# Interface edits in a minibinder against a sterol carrier protein

The target was the sterol carrier protein of *Nocardioides faecalis*.

Target sequence: MGFKDADEVRHFVGGVFLTGFAHPEIGPRLRDSAVVLRLVFTEPASELVVDMPGGRIGAAEDLPEPTVVMRVKAAFANAYFQGRLNLPLAIARRQIAVEGALGGVLKLAPLSAILVPDYVASLRAERRDDLIVR

Starting binder sequence: DERREFLEQLKVLLKILEEVYDIFKDDGPEVLHLIAKAILEIINENDEEFEEYARLVEMYLEKYKKGEISVKELFEKVIEILKRFIKEVQ

The predicted pose of the binder on its target:
């Protein structure tokens, strides 16, 4: 069925970034970047800002001006954090629309692979095994 | 048509690759690896017509993994291969 609503998208996708910030090797690399990422989801509509230098997530009105905006269907974001979507390829296929500092996001993209087990575990822990991409 | 969509995907990957090269020409092997995998995936999905370009990309990736070429040399070769590929598809 997919994500239930906007809050669920923010919960699971935001959760992976929070895990990254807490990660002893990934966290410093995220905080040392100059990236402020605005994620705009559809199906369902949702939005999340990731303030990498600040080590926090939240709403656009509460956080610094984004350096990059990415627009993506929630299902593709779900697939991405399970290691099932290659970021350059998704951009080439127009599955992800990017505005702003693409280079900064691309530099961080390889780190998402390390977090795949944690993301899948979070889906299982909340009994959303139906979201696991087979 | 499918060939035009295929060509547009290759052109986007080339732009990404050139941007990454300008920023990370001595660093960024993980990002280059992602882009190379994207190229291989596009070729594999569109048929066997362009298999030789896939073999070339794979060959240079293997040389890089063996330490036979630098990350800079790998960037330059993949860019060259993709440009030739785009020209042939056109």
């Amino acid at each position: 069925m997919g994500f239930k609503d906007a809050d669920e998208v923010r919960h699971f996708v935001g959760g992976v970034f929070l895990t990254g910030f807490a990660h002893p090797e990934i966290g410093p690399r995220l905080r040392d970047s100059a990236v402020v990422l605005r994620l705009v989801f559809t199906e369902p509509a949702s939005e999340l800002v990731v303030d990498m230098p600040g080590g926090r997530i939240g709403a656009a009105e509460d956080l610094p001006e984004p350096t990059v905006v990415m627009r993506v269907k929630a299902a593709f974001a779900n697939a991405y954090f399970q290691g099932r979507l290659n970021l350059p390829l998704a951009i080439a296929r127009r599955q992800i629309a990017v505005e702003g500092a693409l280079g900064g996001v691309l530099k961080l993209a390889p780190l998402s692979a390390i977090l795949v087990p944690d993301y899948v575990a979070s889906l299982r822990a909340e009994r959303r095994d139906d979201l696991i991409v087979r | 048509d499918e060939r035009r969509e295929f060509l547009e995907q290759l052109k986007v990957l080339l732009k990404i690759l050139e941007e990454v090269y300008d920023i990370f020409k001595d660093d960024g092997p993980e990002v280059l690896h992602l882009i190379a995998k994207a190229i291989l995936e596009i070729i594999n999905e569109n048929d066997e017509e362009f298999e030789e370009y896939a073999r070339l990309v794979e060959m240079y990736l293997e040389k890089y993994k063996k330490g036979e070429i630098s990350v800079k040399e790998l960037f330059e070769k993949v860019i060259e291969i993709l440009k030739r590929f785009i020209k042939e598809v056109q």

Every structure and outcome below reflects a computational prediction of the interface, not a laboratory measurement.

## 1. E45D

With E45D, the predicted complex stayed about as strong as before. Glu45, on binder helix 2, formed a salt bridge with target Arg93, and the shorter Asp45 kept it. Either acidic side chain apparently had enough reach. The starting design remained the incumbent, the best design so far.

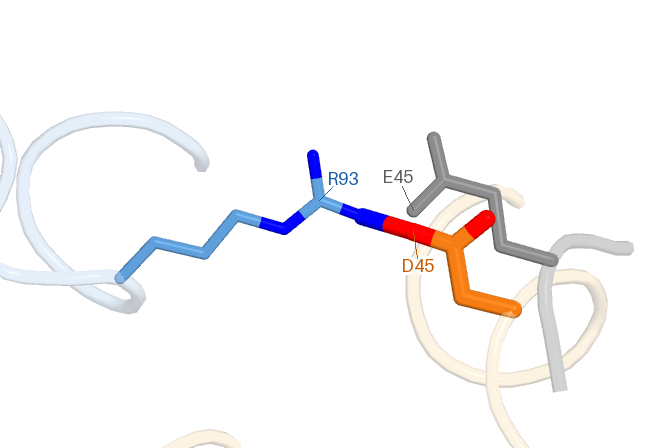
E45D beside target Arg93, with the old side chain in gray, the new one in orange and target residues in blue. In every panel, a dashed line is a polar contact in that particular model; the text follows the consensus of the predictions, so the two can differ.

## 2. V12I + A38E

The binder received V12I + A38E, and predicted binding declined sharply. In the incumbent, Val12 on helix 1 rested against target Ile91 and Ala92, and Ala38 on helix 2 against target Leu89. The mutant could not be placed reliably on the target. Added bulk or a charge beside a leucine may have disrupted the fit, but the edits were not separated.

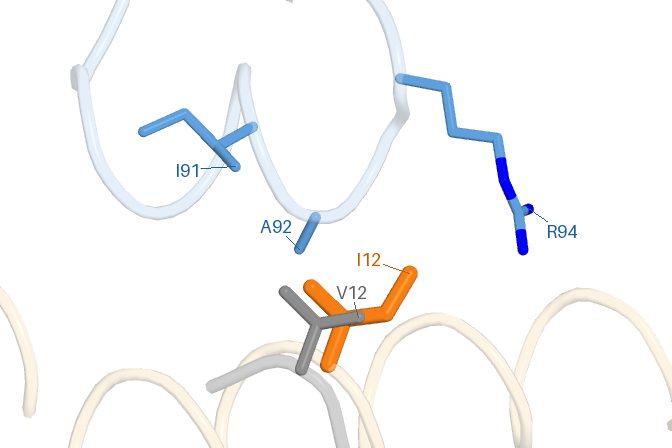
V12I with target Ile91, Ala92 and Arg94.

## 3. F24L + L34K

The effect of F24L + L34K was to lower predicted affinity. On binder helix 1, Leu24 touched target Lys107 as Phe24 had. On helix 2, Lys34 kept the backbone hydrogen bond to target Asn86 and the contact with Pro88, but lay against Asn86 in place of Pro110. Lysine may have suited the nonpolar proline rings less well, although either edit could have been responsible.

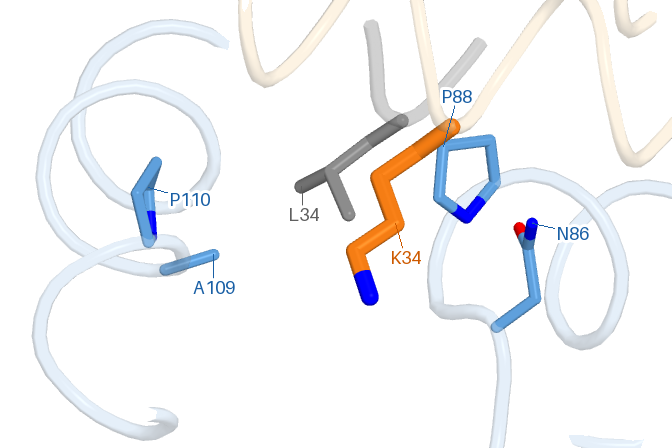
L34K with target Asn86, Pro88, Ala109 and Pro110.

## 4. Q9A + V31T

In short, Q9A + V31T left predicted binding about the same. On binder helix 1, Ala9 preserved the contact of Gln9 with target Ala92. On helix 2, Thr31 stayed against target Leu106 and hydrogen-bonded to its backbone, but lost the contact Val31 had made with Pro110. Elsewhere, binder Ala38 reached target Pro88, and binder Glu41 gained a salt bridge to target Arg93. Gains and losses may have cancelled, and neither edit was kept.

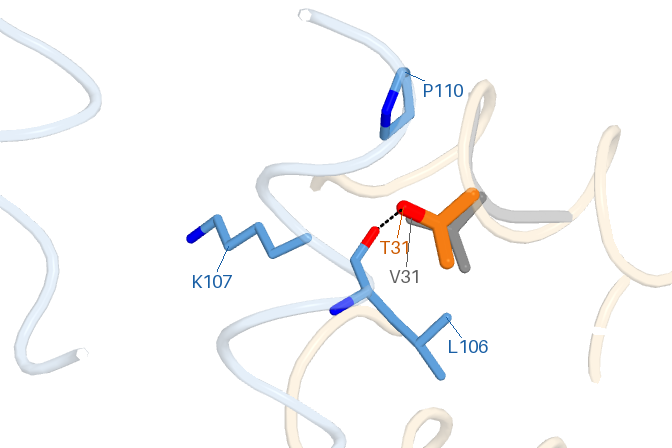
V31T with target Leu106, Lys107 and Pro110.

## 5. Q9A + L34F

Owing to Q9A + L34F, the modelled complex weakened greatly. Binder Ala9 still touched target Ala92. Phe34 retained the contacts of Leu34 and added target Ala109, while binder Val31 lost target Pro110. Because Q9A had been tolerated in mutant 4, poor accommodation of the aromatic ring seemed the likelier cause, though L34F was not tested alone.

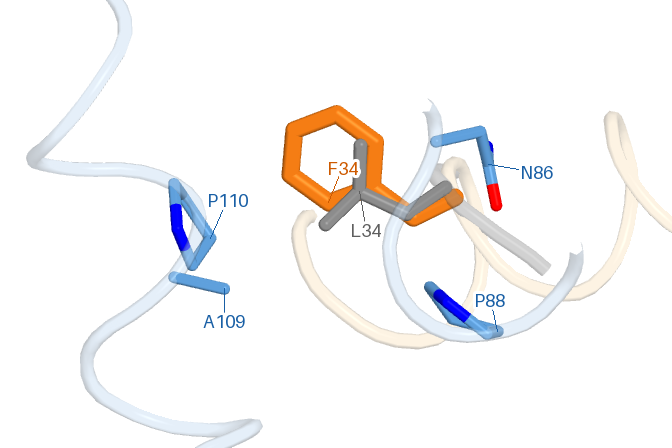
L34F with target Asn86, Pro88, Ala109 and Pro110.

## 6. I16R

The edit I16R was made, and the outcome was a large decline in predicted binding. Ile16, on binder helix 1, had packed against target Ile91, whereas the mutant had no dependable binding geometry. A long, charged side chain was probably a poor match for this hydrophobic surface.

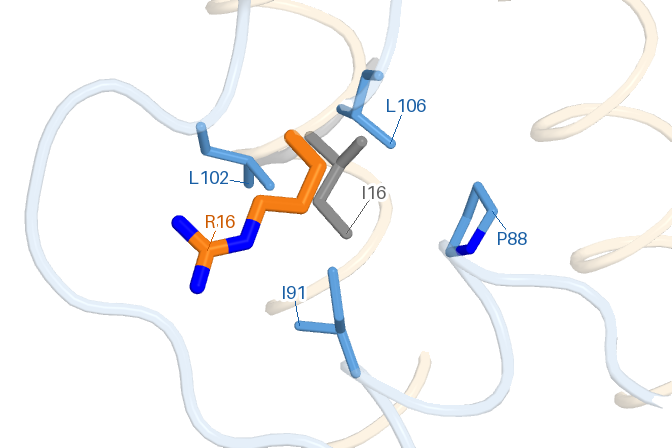
I16R with target Pro88, Ile91, Leu102 and Leu106.

## 7. I16Q + L34Y

Together, I16Q + L34Y lowered predicted affinity severely. Binder Ile16 had contacted target Ile91, and binder Leu34 target Asn86, Pro88 and Pro110, but the mutant's placement was too uncertain to assign contacts. Both edits put polar groups where aliphatic side chains had been, and either could have upset the packing.

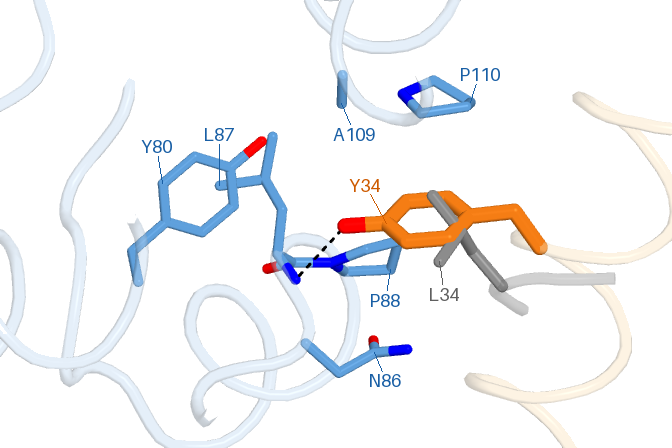
L34Y among target residues including Tyr80, Asn86, Pro88 and Pro110.

## 8. E8H + G28D

The result for E8H + G28D was better predicted binding. Neither Glu8 on binder helix 1 nor Gly28 in the following loop had engaged the target consistently. His8 packed against target Arg94 and hydrogen-bonded to it, and binder Glu5 gained a salt bridge to the same arginine. Asp28 only grazed target Lys107. The interactions around Arg94 offered a plausible explanation, but neither edit was isolated. Both were carried forward in the new incumbent.

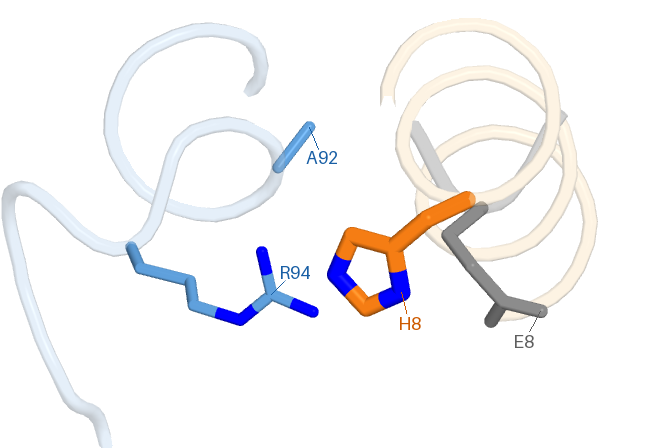
E8H with target Ala92 and Arg94.

## 9. E41R

Owing to E41R, the predicted complex strengthened. On binder helix 2, Glu41 and its replacement Arg41 both lay against target Leu89, so the contacts did not explain the gain. The edit joined E8H + G28D in the incumbent.

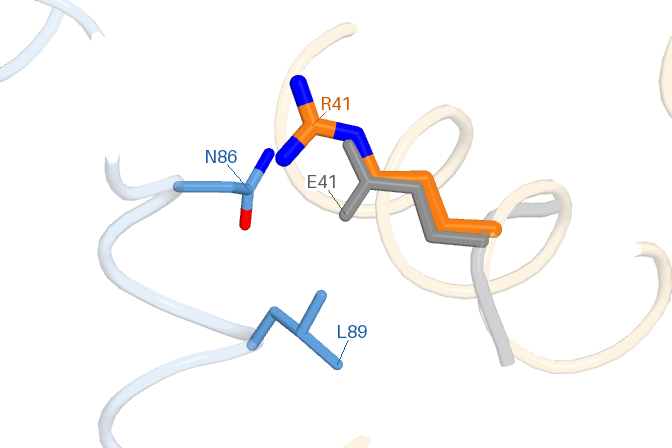
E41R with target Asn86 and Leu89.

## 10. Q9K + V31T

The binder received Q9K + V31T, and predicted binding fell steeply. In this incumbent, Gln9 touched target Ala92 and Arg93 and hydrogen-bonded to the latter. Lys9 kept only the Ala92 contact and brought a positive charge close to Arg93. Binder Thr31 again bonded to the backbone of target Leu106. Charge repulsion probably contributed, though its share was not separated from that of V31T.

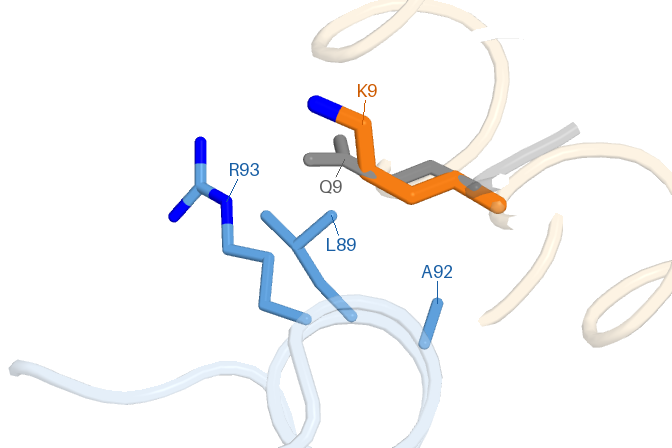
Q9K with target Leu89, Ala92 and Arg93.

## 11. I16Q

On its own, I16Q greatly reduced predicted affinity. The incumbent's Ile16 sat against target Pro88, Ile91 and Leu102. Gln16 stayed on Pro88 and hydrogen-bonded to its backbone, but exchanged Ile91 and Leu102 for Leu106.

Binder Glu19 and Ile23 gained contact with target Gly103, while binder Gln9 lost its packing against target Arg93, and binder Phe24 left target Gly103 and Lys107. The new hydrogen bonding apparently could not replace the hydrophobic fit of isoleucine.

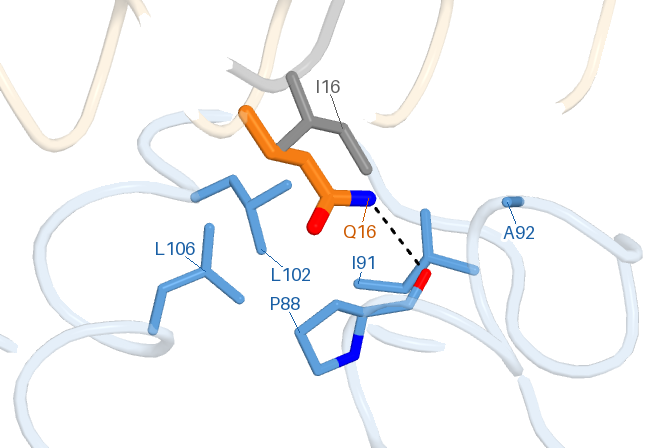
I16Q with target Pro88, Ile91, Leu102 and Leu106.

## 12. Q9K + I16Q

In brief, Q9K + I16Q gave far worse predicted binding. No credible complex emerged once the binder lacked both Gln9, which had bonded to target Arg93, and the hydrophobic Ile16. I16Q alone had already been very costly, so the contribution of Lys9 could not be judged.

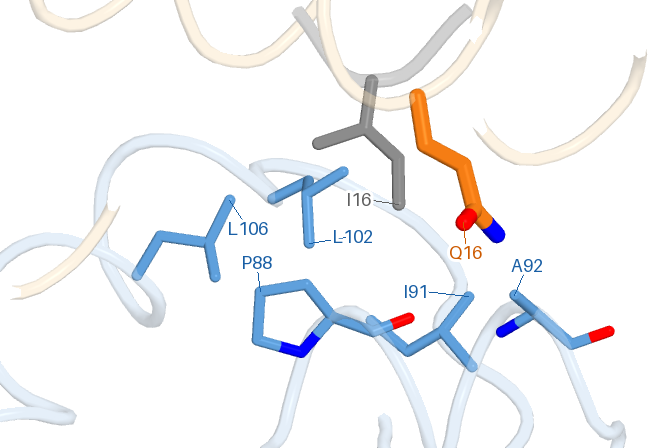
I16Q, with the mutant overlaid on the earlier design's pose, near target Pro88, Ile91 and Leu102.

## 13. F24L

As a result of F24L, the modelled complex weakened. Binder Phe24 had spanned target Gly103 and Lys107, whereas Leu24 reached only Lys107. The salt bridge from binder loop residue Asp27 to that lysine also disappeared. The broader ring probably covered this surface better, which may also account for some of the decline in mutant 3.

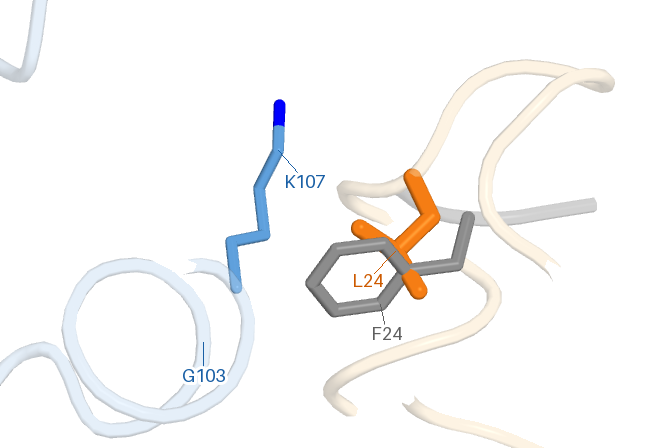
F24L with target Gly103 and Lys107.

## 14. V31T

The edit V31T was made alone, and predicted binding declined. Like Val31, binder Thr31 rested on target Leu106, and it added a hydrogen bond to that residue's backbone. The bond may not have repaid the cost of removing a hydroxyl from water. Any such penalty could have been masked in mutant 4, which had a different background and gained other contacts.

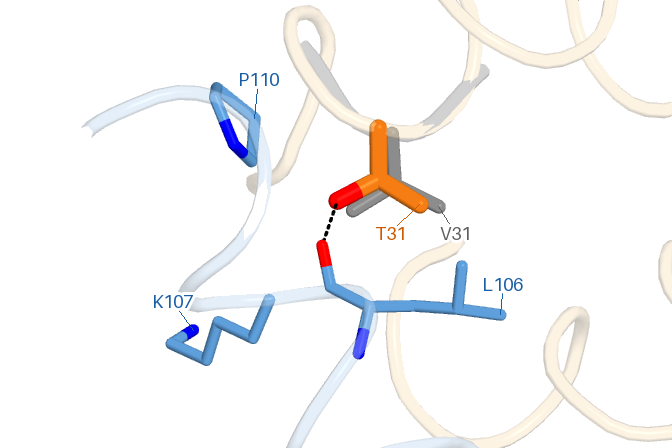
V31T with target Leu106, Lys107 and Pro110.

## 15. M59K

Introducing M59K kept predicted affinity essentially unchanged. Position 59 lay on binder helix 3, where neither methionine nor lysine made lasting contact with the target, consistent with the neutral result. The edit was not retained.

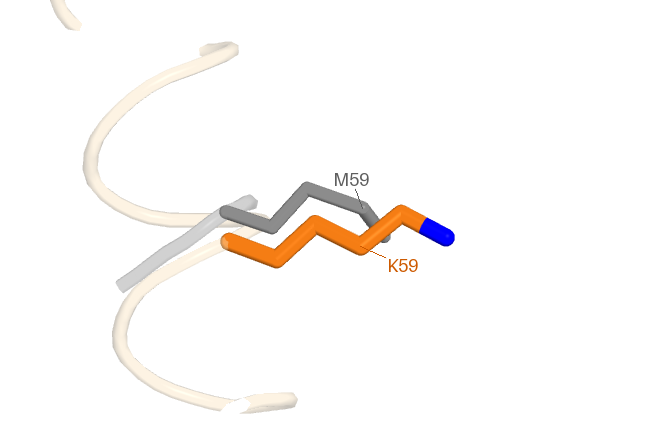
M59K, with no target residue near enough to be drawn.

## 16. A38L

The result for A38L was much poorer predicted binding. Binder Ala38 had sat against target Leu89, and with leucine there the binder found no well-defined placement. As leucine is also nonpolar, size was the likely problem, a reading compatible with the larger Glu38 in mutant 2.

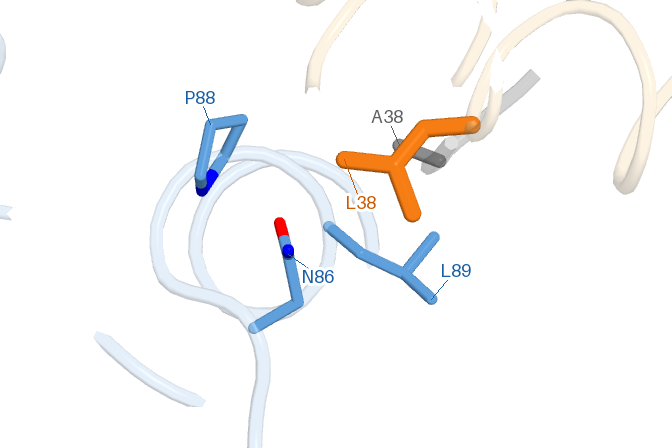
A38L with target Asn86, Pro88 and Leu89.

## 17. Q9L

Owing to Q9L, the computed complex weakened. Binder Leu9 still touched target Ala92 and Arg93 but could not form the hydrogen bond of Gln9. Along the same helix, binder His8, Val12 and Leu13 lost packing against target Arg94, Ile91 and Ala92, respectively. Since alanine had been tolerated in mutant 4, the branched shape of leucine may have mattered alongside the missing bond.

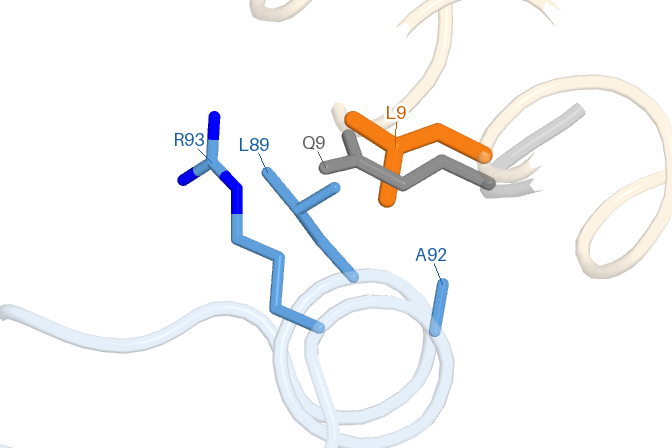
Q9L with target Leu89, Ala92 and Arg93.

## 18. I16Q + I23T

The binder received I16Q + I23T, and predicted binding dropped heavily. On binder helix 1, Ile23 had only brushed target Gly103, while Ile16 had nestled against target Pro88, Ile91 and Leu102. The mutant could not be positioned with confidence. I16Q was probably sufficient to explain the loss, leaving the effect of I23T unknown.

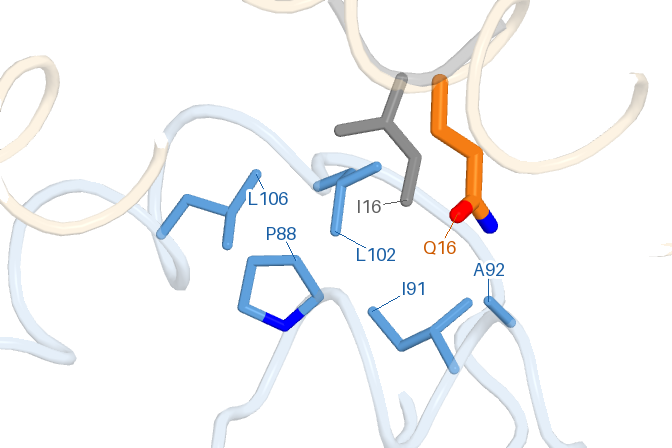
I16Q, with the mutant overlaid on the earlier design's pose, near target Pro88, Ile91 and Leu102.

## Final design and target preferences

The best design was mutant 9, carrying E8H + G28D + E41R. Its predicted binding was far better than that of the starting design, and its interface was modelled with confidence.

Final binder sequence: DERREFLHQLKVLLKILEEVYDIFKDDDPEVLHLIAKAILRIINENDEEFEEYARLVEMYLEKYKKGEISVKELFEKVIEILKRFIKEVQ

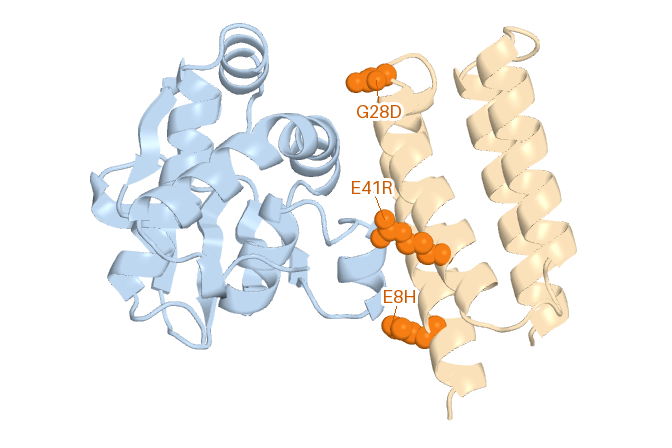
The final complex, with the target in pale blue, the binder in pale orange and side chains that differ from the start as orange spheres.

The predictions favored a hydrophobic center built from binder helices 1 and 2. Binder Val12, Leu13, Ile16, Leu34 and Ile35 covered the surface around target Pro88, Ile91 and Ala92, with the clearest evidence for isoleucine at position 16. Binder Ala38, Arg41 and Ile42 met target Leu89, where position 38 appeared to need a small side chain and arginine outperformed glutamate at 41. An aromatic ring was preferred at binder position 24, and nonpolar valine at 31.

Around this center, the favored design supplied polar or acidic partners for the target's basic residues: binder Glu5 and His8 for Arg94, Gln9 and Glu45 for Arg93, and Asp27 for Lys107.

The predictions disfavored polar or charged residues at binder position 16, added bulk at 38, leucine at 9 or 24, and threonine at 31. Lysine at 9 and lysine or aromatic residues at 34 also fared poorly, though they were tested only in paired edits. An extra hydrogen bond did not improve predicted binding where it came at the expense of a well-packed hydrophobic side chain.